# Varying a minibinder against an Fe-S cluster protector protein

The target is an Fe-S cluster protector protein from Nitrososphaerota, or possibly one domain of it. Its binding site spans helices and loops, mixing hydrophobic side chains with polar and charged ones.

Target sequence: MIDCIKCKMSKESIEIMNFKGDLGVEIKESVCNECFLEWENDMQMKVMNEYRLDLSNKEHREFLIKKMREFFTLIETEL

Starting minibinder, 74 residues: MSEEEIDRRVNRIKEEILELLRTEGLAADRAIREFQRRTREIFREVRSAGLMPHLRRSVIRAMFDIVLEWEEHQ

A model of the two together, with the target as the first chain:
Amino acid sequence: MIDCIKCKMSKESIEIMNFKGDLGVEIKESVCNECFLEWENDMQMKVMNEYRLDLSNKEHREFLIKKMREFFTLIETEL
Amino acid sequence: MSEEEIDRRVNRIKEEILELLRTEGLAADRAIREFQRRTREIFREVRSAGLMPHLRRSVIRAMFDIVLEWEEHQ
């Protein structure tokens, strides 16, 4: 159980996380499994479609990462 | 084909691309293009079923995993 920064509730932690490095650790420590699945199963696709992202493009990869941080309310993305 | 089988096939291709990234040093854009090339057959197999939204989510999730792995190894 963790205190999810996104939904503000105590819920189960993320079960499967393949992200490595500082961002992966930050998400796993801060975001519950339900909110993470909402990103992976729904919001990620919506962002890709709305902004017509192509992940072979570096700026688009950076933009998607930024949108993920915003969705989880991880405010420090600009730095 | 089931949602579980879709995930298994997509993840298998993801792991193949990650291995190439680790051993041959592909740039991220090339890794993503190769992933997209290899998943095209799955899209062909699924397009007539109600599983297309799941396939699209699985593919995007896998591509993002590849992107993050590449960025962290730079």
């Amino acid at each position: 159980m963790i205190d999810c920064i996104k939904c503000k509730m105590s819920k189960e932690s993320i079960e499967i996380m393949n992200f490595k490095g500082d961002l992966g650790v930050e998400i796993k420590e801060s975001v519950c499994n339900e909110c993470f699945l909402e990103w992976e199963n729904d919001m990620q696709m919506k962002v890709m479609n709305e902004y017509r992202l192509d992940l072979s493009n570096k700026e688009h990869r950076e933009f998607l990462i930024k949108k993920m941080r915003e969705f989880f309310t991880l405010i420090e993305t600009e730095l | 084909m089931s949602e579980e089988e879709i995930d298994r096939r997509v993840n298998r291709i993801k792991e193949e691309i990650l291995e190439l990234l680790r051993t041959e040093g592909l740039a991220a854009d090339r890794a993503i293009r190769e992933f997209q090339r290899r998943t095209r057959e799955i899209f062909r197999e699924v397009r007539s079923a109600g599983l297309m939204p799941h396939l699209r989510r699985s593919v995007i999730r896998a591509m993002f995993d590849i992107v993050l792995e590449w960025e962290e190894h730079q």

The binder meets this site mainly through helix 3, with support from helix 2. Every structure and effect on binding described here is computed rather than measured. Each mutant is compared with the template, meaning the best design so far.

## 1. R61->K

With R61->K, the binder is predicted to perform like the template. In helix 3, lysine keeps arginine's packing and salt bridge with target E40 but loses the hydrogen bond to target N41. Retaining the positive charge may be enough here. The template is unchanged.

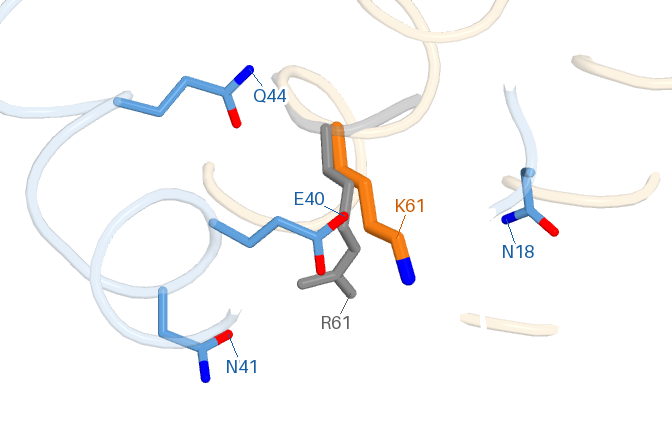
R61->K beside target N18, E40, N41 and Q44, with the old side chain gray, the new one orange and target residues blue. Here and below, any dashes link polar atoms that lie close in one sampled model; the discussion ignores those that don't recur across predictions.

## 2. F64->M

The F64->M mutant is predicted to enhance affinity. This helix 3 side chain exchanges target Q44, I65 and M68 for F19 and L55, while still touching L64. Elsewhere, binder D29 gains a salt bridge with target R61, and binder Q36 a hydrogen bond to target D54. Flexible methionine may let both helices settle more favorably. The edit is kept.

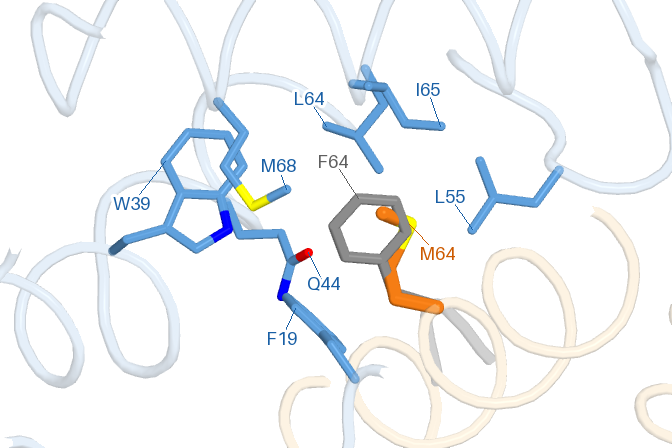
F64->M among target F19, W39, Q44, L55, L64, I65 and M68.

## 3. L68->Y

The computed binding outlook for L68->Y is likely negative. Tyrosine preserves this helix 3 position's contacts with target F19 and L23 and adds I65. Its larger, more polar side chain may fit less comfortably, though the contacts show no clear penalty. Leucine stays.

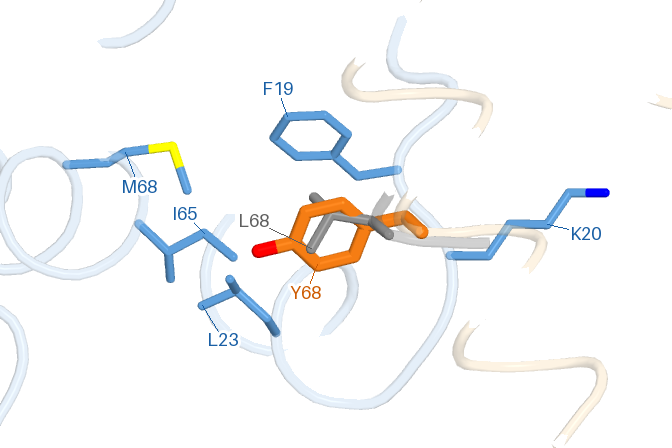
L68->Y with target F19, K20, L23, I65 and M68.

## 4. R33->W

Relative to the template, R33->W is expected to reduce binding. Arginine in helix 2 rests against target S56, whereas tryptophan finds no lasting partner. Binder Q36 also loses its bond to target D54, and binder M64 its contact with target L55, suggesting that the bulky ring disturbs its surroundings. Arginine stays.

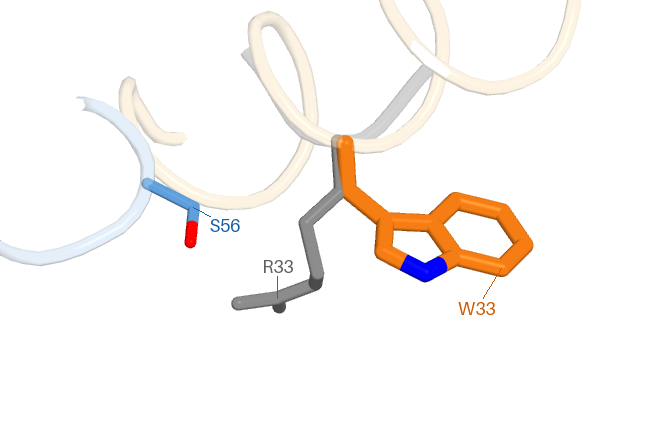
R33->W near target S56.

## 5. R61->K

Assessed on the template containing M64, R61->K now comes out ahead in the prediction. Here arginine only lies against target E40, while lysine does so and also hydrogen-bonds to target N41. Binder E69 gains contact with target K20. The value of even a conservative edit appears to depend on its neighbors. Lysine is carried forward.

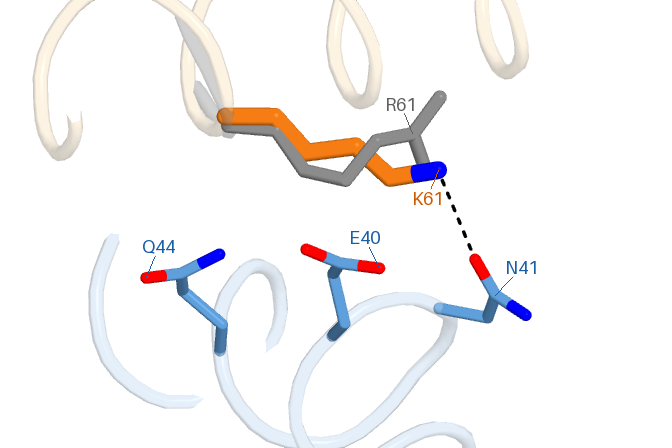
R61->K beside target E40, N41 and Q44.

## 6. E71->I

The E71->I mutant is modelled as affinity-lowering. Glutamate, late in helix 3, only grazes target I65, while isoleucine packs against it. Binder D29, M64 and V67 gain other packing, but the D29 salt bridge, the Q36 hydrogen bond and M64's contact with target F19 disappear. These losses plausibly outweigh the gains, and the template stands.

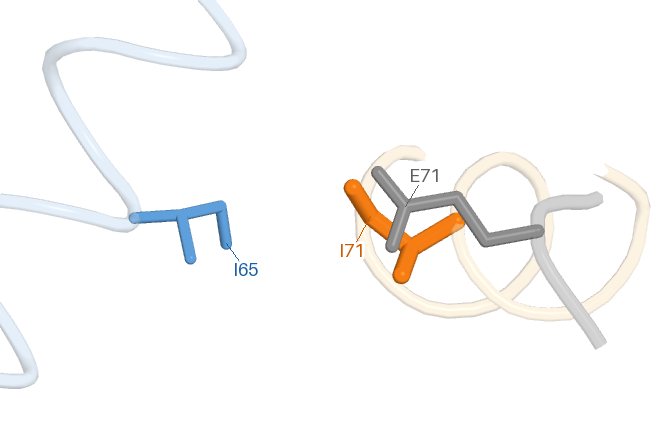
E71->I next to target I65.

## 7. A31->L

For A31->L, the predicted binding outlook is likely positive. Neither residue at this helix 2 position touches the target consistently, so contacts do not explain the result. Leucine might improve packing within the binder. It joins the template.

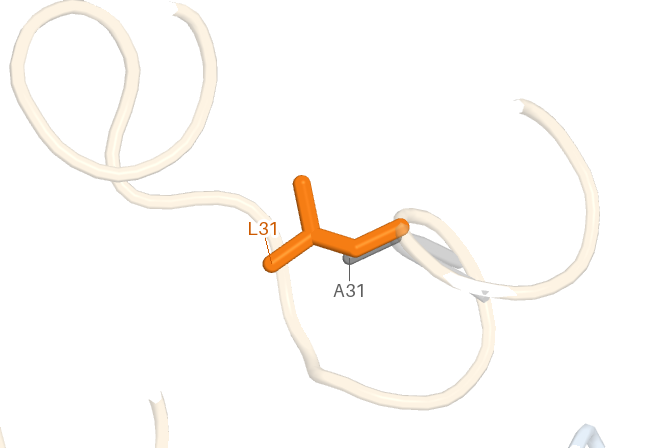
A31->L, with no target residue close enough to be drawn.

## 8. I32->A

The expected effect of I32->A is to reduce binding greatly. Isoleucine in helix 2 sits against target L55 and S56, but the alanine mutant cannot be placed reliably on the target. A methyl group is probably too small to supply that packing. Isoleucine stays.

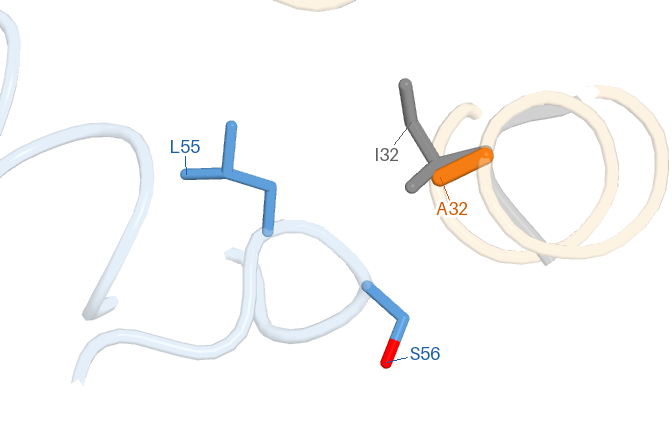
I32->A with target L55 and S56.

## 9. E71->I

With L31 now present, E71->I is predicted to outperform the template. Both glutamate and isoleucine merely brush target I65, leaving the gain unexplained by direct contacts. The losses seen in mutant 6 do not recur, and A31->L is the only difference between the two backgrounds. This time the edit is kept.

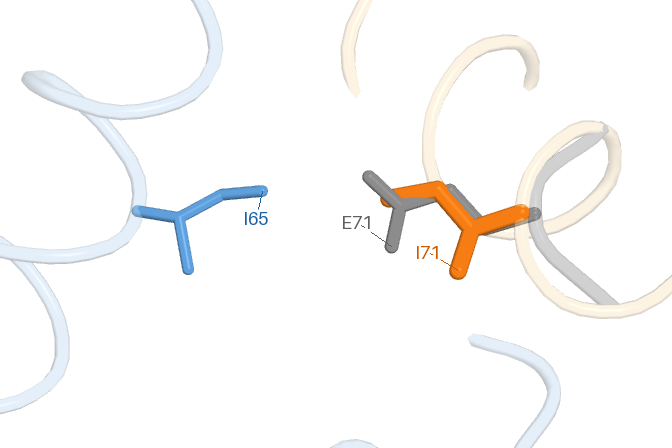
E71->I next to target I65.

## 10. M64->V

The M64->V mutant is computed to lower affinity sharply. Valine touches target Q44 in place of F19, L55 and L64. Despite new packing elsewhere, the binder's D29 salt bridge and Q36 hydrogen bond are lost, as is the contact of binder R56 with target M45. Short, branched valine probably lacks the necessary reach. Methionine stays.

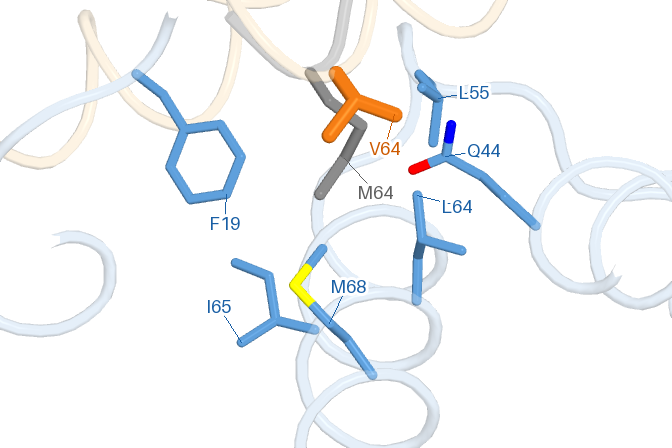
M64->V among target F19, Q44, L55, L64, I65 and M68.

## 11. D65->K

The modelled binding outlook for D65->K is strongly negative. Aspartate in helix 3 hydrogen-bonds to target N18, whereas lysine only touches it. The binder also loses its D29 salt bridge, M64's contact with target F19 and E69's with target K20. A short hydrogen-bond acceptor seems to suit this loop better than a long cation. Aspartate is retained.

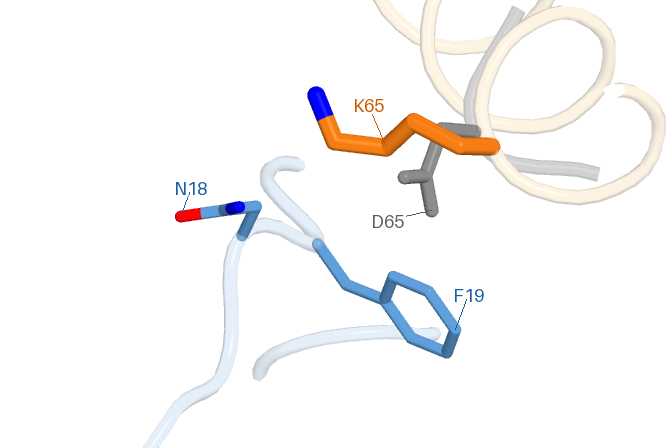
D65->K beside target N18 and F19.

## 12. L68->D

Relative to the template, L68->D greatly reduces predicted binding. Aspartate still touches target F19 and adds hydrogen bonds to the backbone of K20 and G21, while binder E69 loses contact with target K20. The new bonds probably cannot repay the cost of stripping water from a charge beside a hydrophobic surface. Leucine remains.

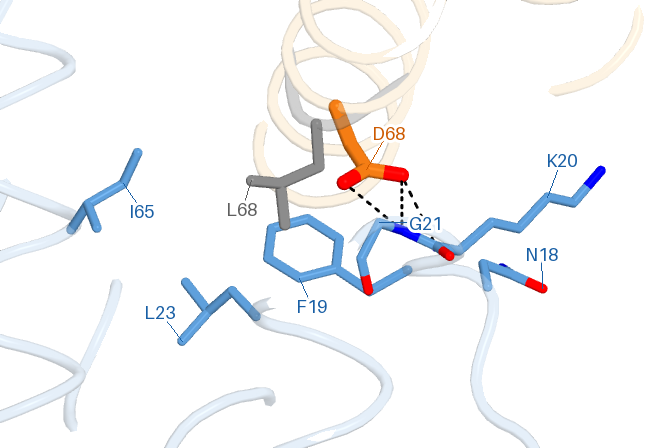
L68->D with target N18, F19, K20, G21, L23 and I65.

## 13. I60->Y

With I60->Y, the binder is predicted to fall far below the template. Isoleucine in helix 3 nestles against target Q44, M45 and M48. Tyrosine keeps the methionines but trades Q44 for N49, to which it hydrogen-bonds. The binder's D29 salt bridge, Q36 hydrogen bond and R56 packing against target M45 vanish, suggesting that the ring shifts the interface. The edit is dropped.

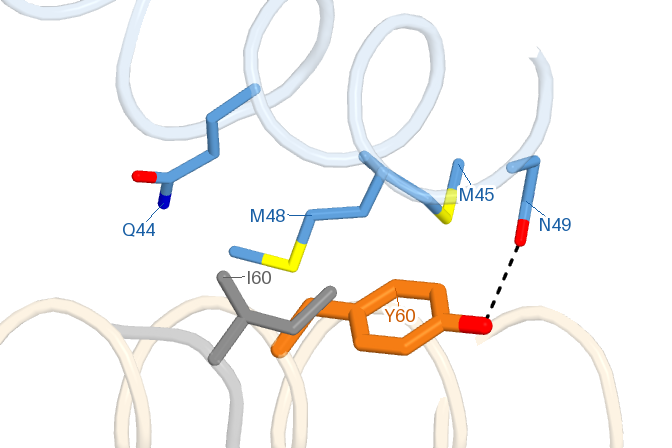
I60->Y against target Q44, M45, M48 and N49.

## 14. E69->N

The E69->N mutant is predicted to lower affinity. Glutamate in helix 3 lies against target K20, whereas asparagine bonds to the backbone of target N18. Binder M64 gains packing, but the same D29, Q36 and R56 contacts are lost as in mutant 13. The longer, negative side chain may better complement the target lysine. Glutamate stays.

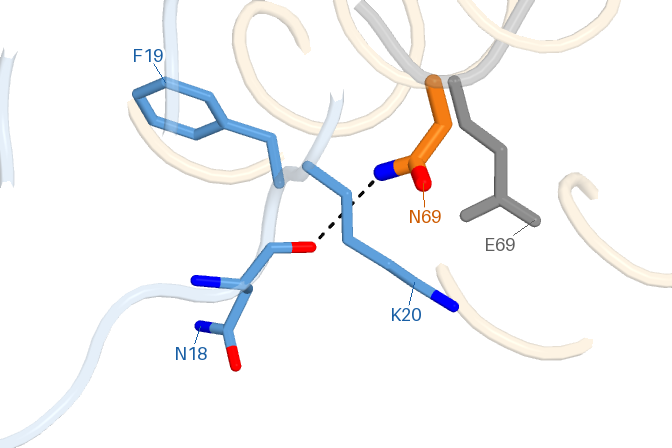
E69->N near target N18, F19 and K20.

## 15. M64->F

For M64->F, the computed binding outlook is strongly negative. Phenylalanine keeps target L64 and reaches W39, Q44, I65 and M68, but leaves F19 and L55. As with valine, the binder loses its D29 salt bridge and Q36 hydrogen bond. Where this side chain packs seems to matter more than how broadly. Methionine is retained.

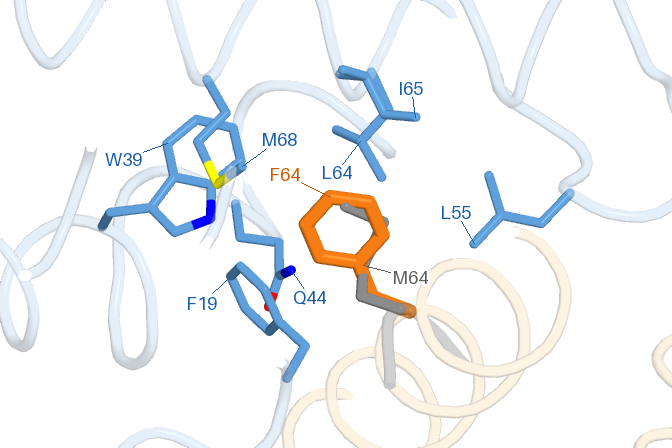
M64->F among target F19, W39, Q44, L55, L64, I65 and M68.

## 16. I32->N

The predicted effect of I32->N is a large reduction in binding. Isoleucine packs against target L55 and S56, while asparagine yields no trustworthy bound arrangement. Together with the alanine result, this suggests a need for both bulk and hydrophobicity. Isoleucine stays.

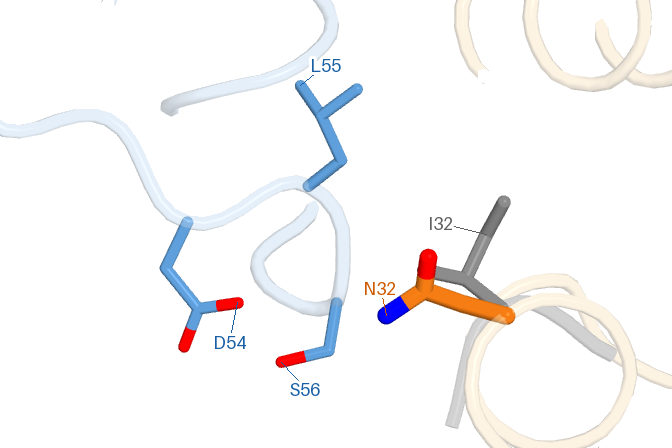
I32->N with target D54, L55 and S56.

## What the target wants from a binder

The best design is mutant 9, which carries A31->L, R61->K, F64->M and E71->I. It is predicted to bind far better than the start, with a confidently modelled interface.

Final sequence: MSEEEIDRRVNRIKEEILELLRTEGLAADRLIREFQRRTREIFREVRSAGLMPHLRRSVIKAMMDIVLEWIEHQ

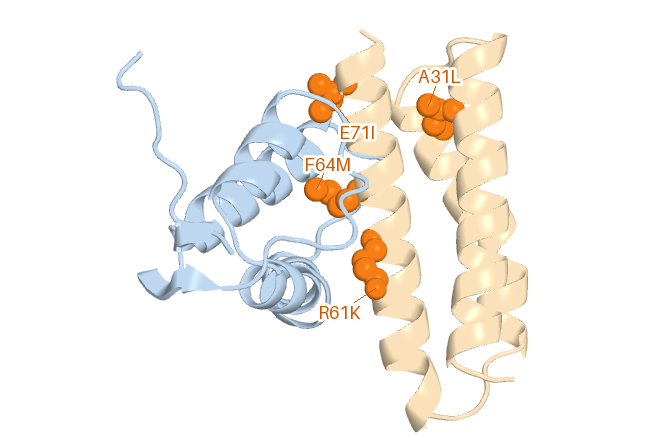
The final complex, with the target pale blue, the binder pale orange and side chains that differ from the start as orange spheres.

The predictions favor medium-sized, nonaromatic hydrophobic side chains at the main packing positions: binder I32 against target L55 and S56, I60 against target Q44, M45 and M48, M64 against target F19, L55 and L64, and L68 against target F19.

Around these, they favor polar and charged partners: binder D65 for target N18, E69 for target K20 and K61 for target E40. The links from binder D29 to target R61 and from binder Q36 to target D54 often disappear in poorer mutants, although neither is tested directly. Binder L31 and I71 help without firm target contact, I71 only once L31 is present.

On the binder, the predictions disfavor the aromatic rings tried at 33, 60, 64 and 68, small or polar replacements at 32, valine at 64, charge reversal at 65, aspartate at 68 and asparagine at 69. A new local contact is best judged alongside what changes across the rest of the interface.